# Shaping a minibinder against CutA

The starting design is a 74-residue helical minibinder that rests mainly on its second and third helices against the bacterial divalent-cation tolerance protein CutA.

Target sequence: MSLFLVYCPYPTKSQAEQAAKNAVSKKLAVCANIFQSDSIYEWKGELVHDSERVVIFKTIEQKVEELKKFVEENHPYELPAIITFGPSEVNLPYLEWAKGQLL

Starting design: GKMSAEEIYEKAKKEIEKAAKEYGEDNEFRMWAILKKYVRKVGDEEKRERYRKLRKLDPDSLEAFLKILEILLQ

Computed backbone of the complex, before any changes:
Amino acid sequence: MSLFLVYCPYPTKSQAEQAAKNAVSKKLAVCANIFQSDSIYEWKGELVHDSERVVIFKTIEQKVEELKKFVEENHPYELPAIITFGPSEVNLPYLEWAKGQLL
Amino acid sequence: GKMSAEEIYEKAKKEIEKAAKEYGEDNEFRMWAILKKYVRKVGDEEKRERYRKLRKLDPDSLEAFLKILEILLQ
Repeated sequence: MSLFLVYCPYPTKSQAEQAAKNAVSKKLAVCANIFQSDSIYEWKGELVHDSERVVIFKTIEQKVEELKKFVEENHPYELPAIITFGPSEVNLPYLEWAKGQLL
Repeated sequence: GKMSAEEIYEKAKKEIEKAAKEYGEDNEFRMWAILKKYVRKVGDEEKRERYRKLRKLDPDSLEAFLKILEILLQ
């Protein structure tokens, strides 16, 4: 058993915080880190520069699919990027703490 | 099945009002999920573009979310 990271941008700080709070309170993630970011992408033939808040959810393998579904269904974007990283190597004390929070 | 703009508005309003009662009037997490669902049903590119702009706001009341719904469906 290891930790997985789920990466997902949000349009505002408030919306990222509410997503993180809901995921943690529902025991779908043990923790979420929130980062300010600048995103550059093309939309309708033009380069767009957006300010976004990236959430990185930390969870265990057993919760990954439910977390991804929860994030997608409740996301303000019509097509959110939801990117999963894992399995990972995790220092054992942290992994045991995370398992204890989610199981 | 096609729904009129008025039918979409009334259904969305009822869901938003229910979510406000159940989860709080400032619960953006639930409210944007509802608004996204209904903007997907519209199929109108102008309304989808309005949604893209409006989702950068952080409304904190039922009245504010209903105003956004009105603007979306004009």

On binder helix 2, F29 lies against target Q18, A19, N22, F70 and N74, while binder K36 hydrogen-bonds to the target backbone. Helix 3 runs past the target loop containing P76, Y77 and E78.

Every structure and outcome here is computed, and none is measured. Each step modifies the best design so far, and substitutions always refer to the binder.

## Step 1: R30F, A33G, R55Y

Is the variant with R30F, A33G and R55Y predicted to bind more tightly than the start?

Result: Yes, more tightly, and all three stay. On helix 2, F30 replaces a positive charge near target K26 with a ring against target N22, K26, F70 and N74, while G33 gives up most contact with that N74. On helix 3, Y55 extends packing from target Y77 to P11 and P76. Less repulsion and broader packing may both help, though no substitution is isolated.

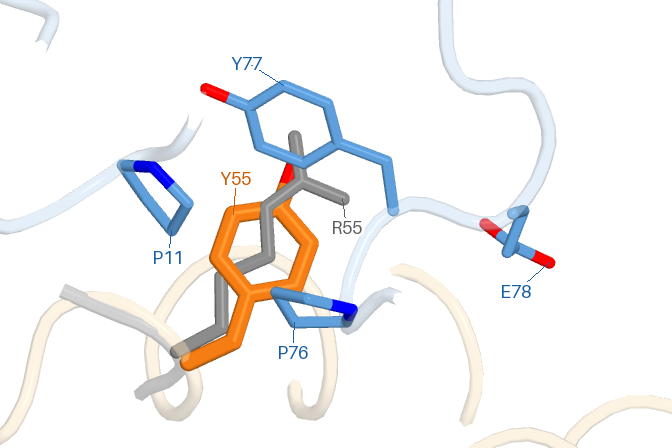
R55Y beside target P11, P76, Y77 and E78, with the old side chain gray, the new one orange and target residues blue. These views use one predicted model apiece and draw its polar contacts as dashes; the text follows the consensus of the predictions, so the two can differ.

## Step 2: W32M

True or false: W32M changes predicted binding very little.

Result: False; it deteriorates, so W32 stays. This helix 2 tryptophan lies against target Q15 and P76. The methionine variant cannot be placed reliably, leaving no contacts to explain the loss.

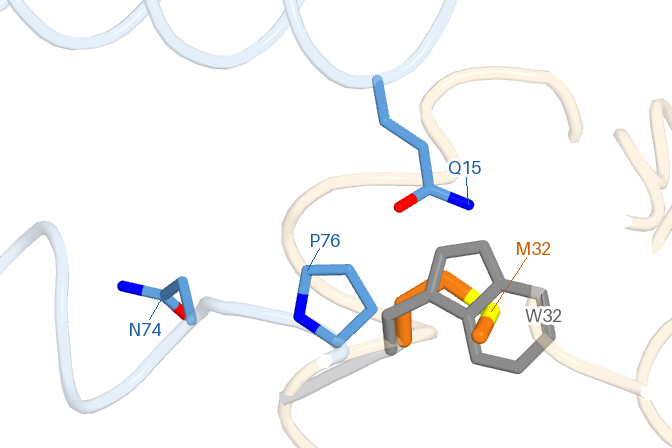
W32M with target Q15, N74 and P76.

## Step 3: E28S

With E28S, would the modelled complex be more or less stable?

Result: More stable, and S28 is kept. Early in helix 2, serine loses glutamate's hydrogen bonds to target S14 and Q15 but retains a backbone bond to target Q18. Binder N27 gains a hydrogen bond to target N22, so the smaller residue may let the neighbouring loop settle.

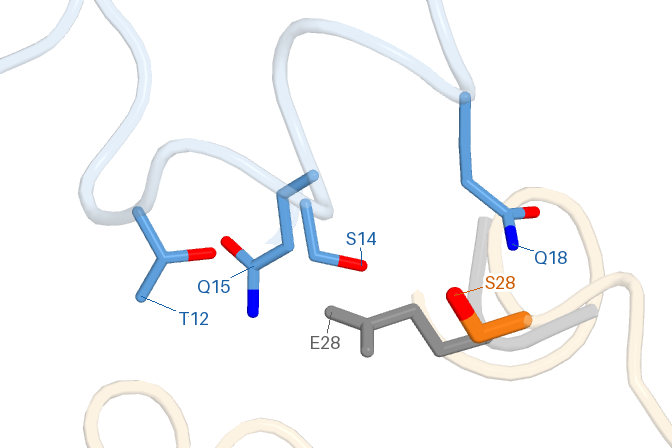
E28S with target S14, Q15 and Q18.

## Step 4: F30D

Would you expect F30D to loosen the binder's hold?

Result: Yes, the predicted hold loosens greatly, and F30 stays. The ring covers target N22, K26, F70 and N74, whereas the aspartate variant has no dependable placement. A negative charge near target K26 apparently cannot replace that packing.

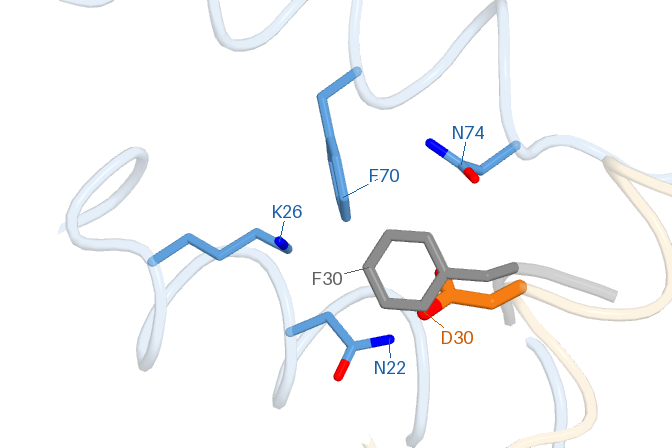
F30D with target N22, K26, F70 and N74.

## Step 5: S28E, D58Y

Is S28E with D58Y predicted to improve on the best design so far?

Result: No, it is a setback, and both are dropped. E28 regains its bonds to target S14 and Q15, while binder N27 loses target N22, reversing step 3. Binder loop residue Y58 touches target T12 and S14 but lacks aspartate's hydrogen bond to T12. Either loss could matter.

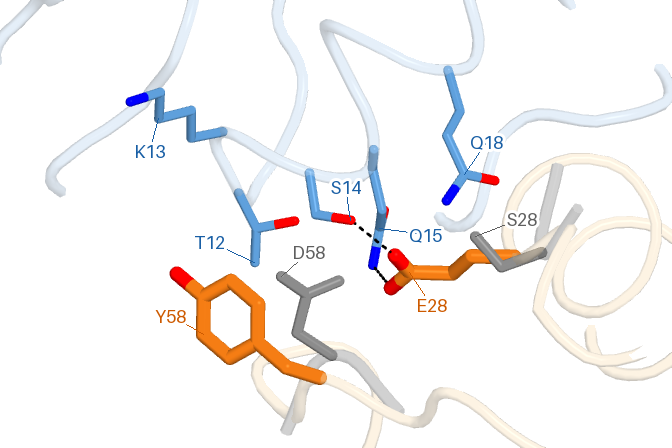
S28E and D58Y with target T12, S14, Q15 and Q18.

## Step 6: E6K, Y23E

Do E6K and Y23E give tighter predicted binding?

Result: Yes, and both helix 1 substitutions carry forward. Y23 only grazes target K26, whereas E23 forms a salt bridge with it. Position 6 has no lasting target contact before or after, so the charge pair is the likelier, though unisolated, cause.

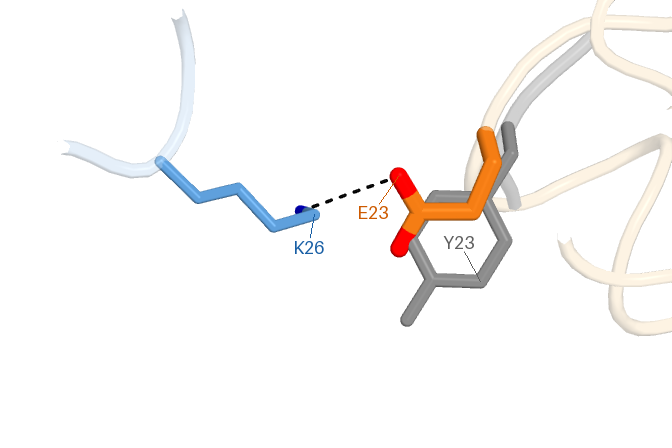
Y23E with target K26.

## Step 7: F29Y, F30Y, R52Q

True or false: F29Y, F30Y and R52Q leave computed binding nearly unchanged.

Result: False; it deteriorates sharply, and none is kept. Y29 retains its packing and adds a hydrogen bond to the backbone of target F70, while Y30 loses target N22. On helix 3, Q52 reduces a salt bridge with target E78 to a hydrogen bond. Burying hydroxyls or losing the charge pair may be costly.

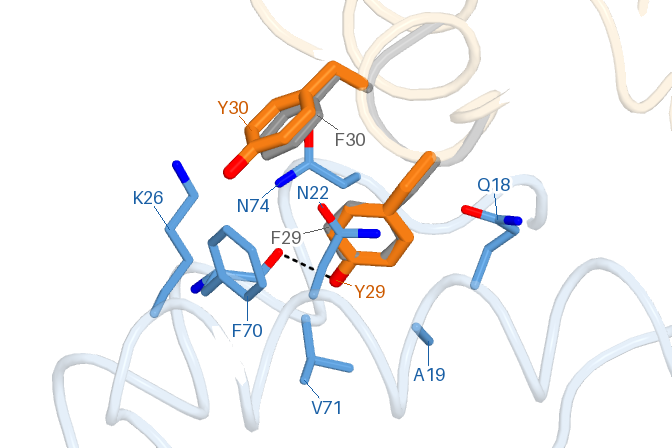
F29Y and F30Y with target A19, N22, K26, F70 and N74.

## Step 8: K36E, K56L

Would K36E and K56L make the predicted complex more or less stable?

Result: Far less stable, so both lysines stay. K36 donates hydrogen bonds to the backbone of target E72, H75 and Y77; glutamate cannot, and sits near negative target E78. On helix 3, L56 forfeits a salt bridge to target D50, and binder R48 loses its bridge to target E78. These polar losses probably add up.

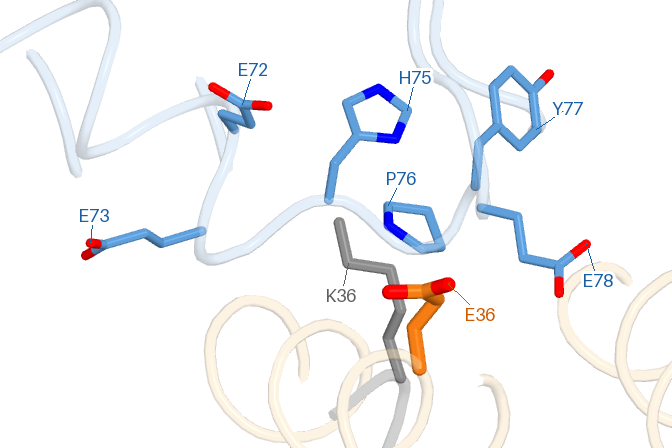
K36E with target E72, H75, Y77 and E78.

## Step 9: F29Q, G33A, Y55R

Should F29Q, G33A and Y55R loosen the modelled hold?

Result: Yes, it loosens, and all are discarded. Q29 hydrogen-bonds to target N22 but packs less widely than phenylalanine. A33 regains target N74, R55 loses target P11 and P76, and binder E23 and R48 lose their salt bridges. New hydrogen bonds from binder R52 and K56 seemingly fail to compensate.

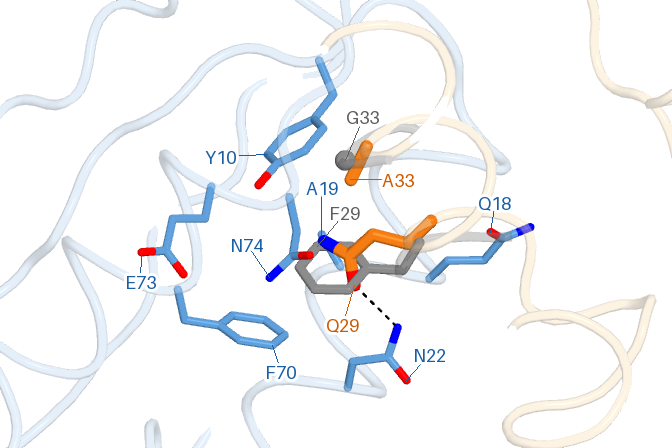
F29Q and G33A with target Q18, A19, N22, F70 and N74.

## Step 10: W32M

Is W32M predicted to improve on the best design so far?

Result: Yes, an improvement, and M32 is adopted. Methionine keeps tryptophan's contact with target P76 but leaves target Q15, and binder F30 loses target N74. These contacts do not explain the gain. Since step 2 the binder has acquired E28S, E6K and Y23E, so this substitution's effect appears to depend on its background.

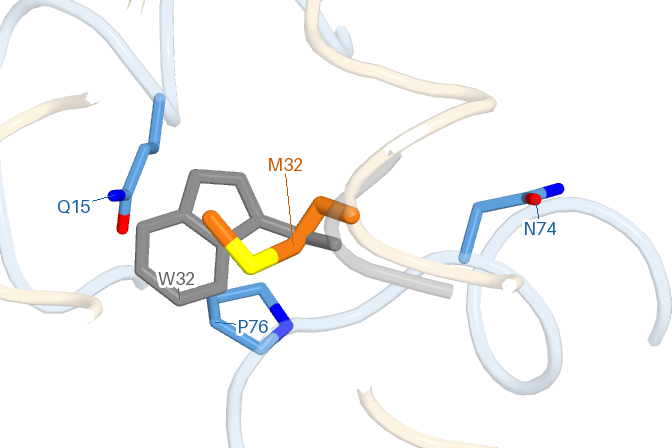
W32M beside target Q15, N74 and P76.

## Step 11: F29L, D58N

Is the variant with F29L and D58N expected to bind more tightly?

Result: No; predicted binding is much weaker, and neither stays. L29 trades target N22, F70 and N74 for Q15 and P76. N58 bonds to target S14 instead of T12 and Q15. Leucine may be too small to span the ring's site, though either substitution could be responsible.

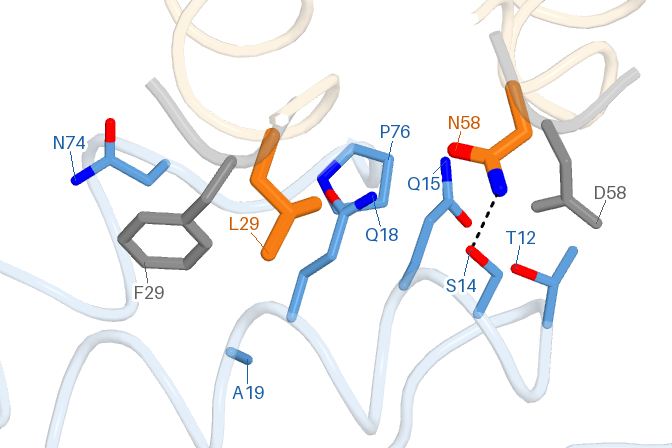
F29L and D58N with target T12, S14, Q15, Q18, A19 and P76.

## Step 12: F30N, R40K

True or false: F30N with R40K hardly alters predicted binding.

Result: False; it deteriorates greatly, and both are rejected. Beforehand, F30 covers target N22, K26 and F70, and helix 2's R40 bonds to the backbone of target E78. The variant's placement is uncertain. Losing the ring is a plausible cause, as in step 4, but R40K may contribute.

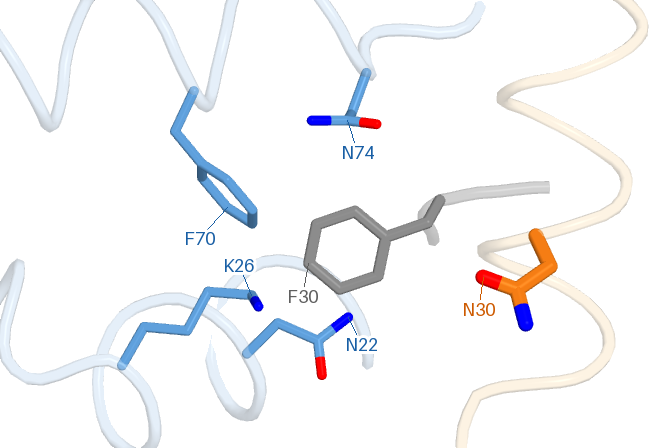
F30N with target N22, K26, F70 and N74.

## Step 13: K67E

With K67E, would the computed complex be more or less stable?

Result: Less stable, so K67 stays. Neither residue at this helix 4 position touches the target consistently, so contacts offer no explanation.

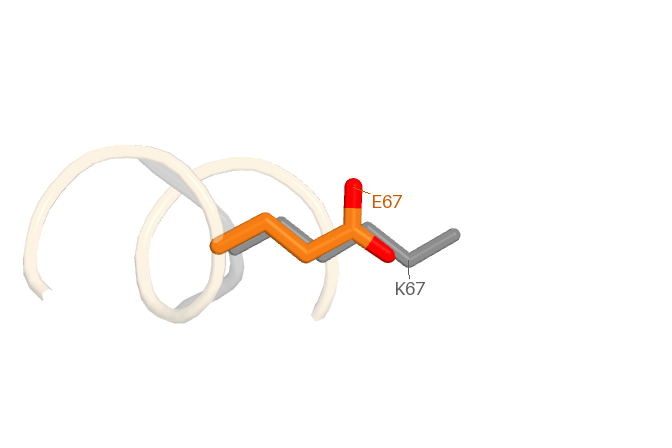
K67E, with no target residue near enough to draw.

## Step 14: S28T, F29N, D58Q

Would you expect S28T, F29N and D58Q to loosen the hold?

Result: Yes, the predicted hold loosens greatly, and none is retained. Beforehand, S28 only brushes target Q18, F29 packs between target helices, and D58 bonds to target T12 and Q15. The variant has no trustworthy arrangement, so blaming the lost ring or aspartate is an inference.

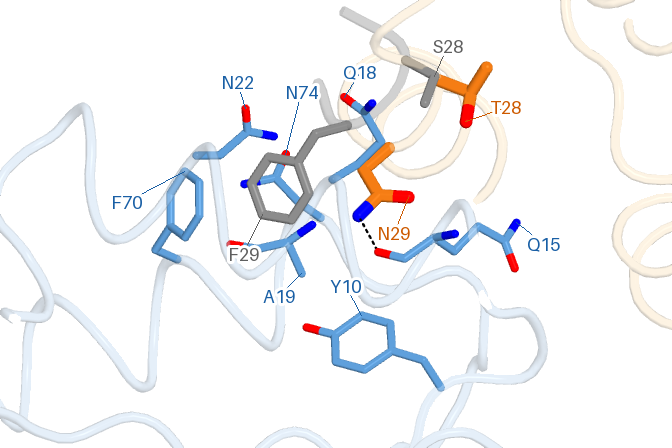
F29N and S28T with target Q18, A19, N22, F70 and N74.

## Step 15: E23R, R52V, D58E

Are E23R, R52V and D58E together a predicted improvement?

Result: No, a large setback, and all are dropped. The variant cannot be positioned with confidence. R23 would face target K26 with a like charge, V52 cannot keep the salt bridge to target E78, and the longer E58 may fit target T12 and Q15 poorly.

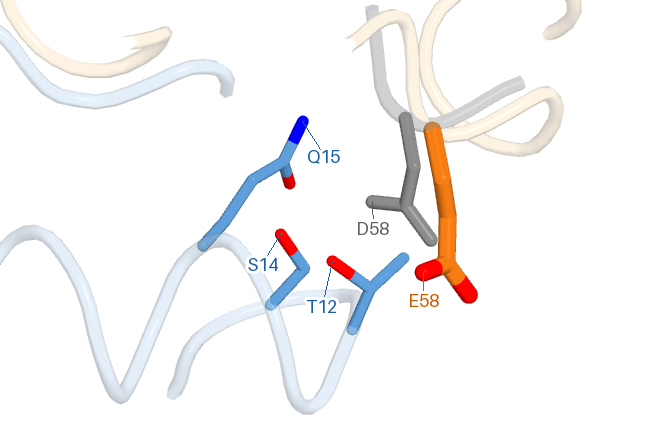
D58E with target T12, S14 and Q15.

## Step 16: K11E, K67E, L73F

Do K11E, K67E and L73F give tighter modelled binding?

Result: Yes, and all are kept. Position 11 on helix 1 and positions 67 and 73 on helix 4 make no persistent target contact before or after, leaving the gain unexplained. K67E alone is unfavorable in step 13, so its companions may outweigh or alter its effect.

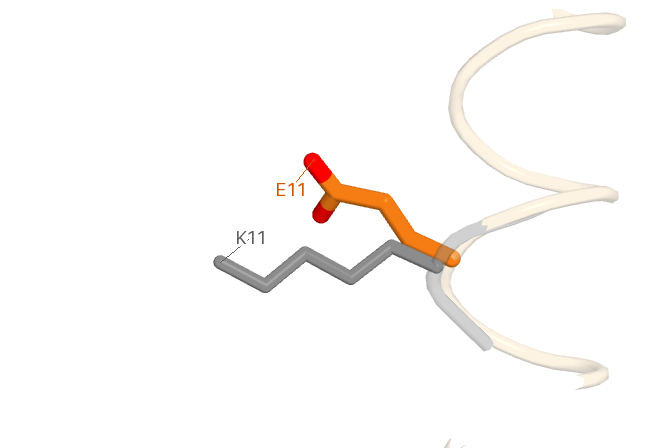
K11E, with no target residue near enough to draw.

## What CutA wants from a binder

The best design overall comes from step 16 and is predicted to bind far better than the start, with a confidently modelled interface. It carries E6K, K11E, Y23E, E28S, R30F, W32M, A33G, R55Y, K67E and L73F.

Final design: GKMSAKEIYEEAKKEIEKAAKEEGEDNSFFMMGILKKYVRKVGDEEKRERYRKLYKLDPDSLEAFLEILEILFQ

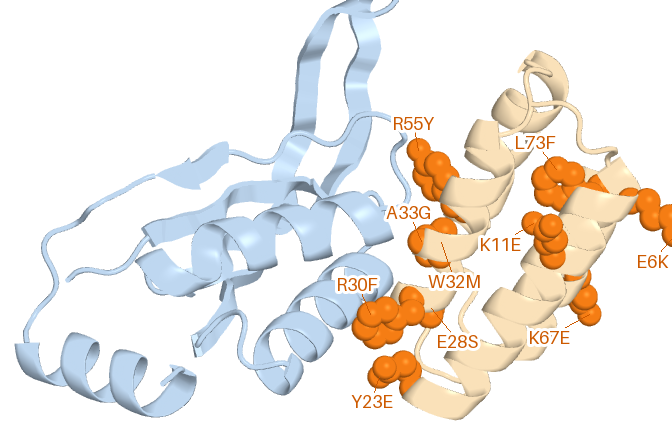
The final complex, with the target pale blue, the binder pale orange and side chains that differ from the start as orange spheres.

The predictions favor phenylalanines at binder positions 29 and 30, against the target helices bearing A19, N22 and F70, with binder M32 and Y55 covering target P76. A small serine suits binder position 28 better than glutamate.

Around this core they favor matched polar groups: an acid at binder 23 for target K26, lysine at binder 36 for the target backbone, arginines at binder 48 and 52 for target E78, and aspartate at binder 58 for target T12 and Q15. Many of these preferences rest on grouped substitutions or on contacts alone.

The predictions argue against smaller or more polar replacements for either phenylalanine, charge reversal at binder 23 or 36, and replacing binder D58. They also favor judging each substitution in its current background, since the same change can hurt one design and help another.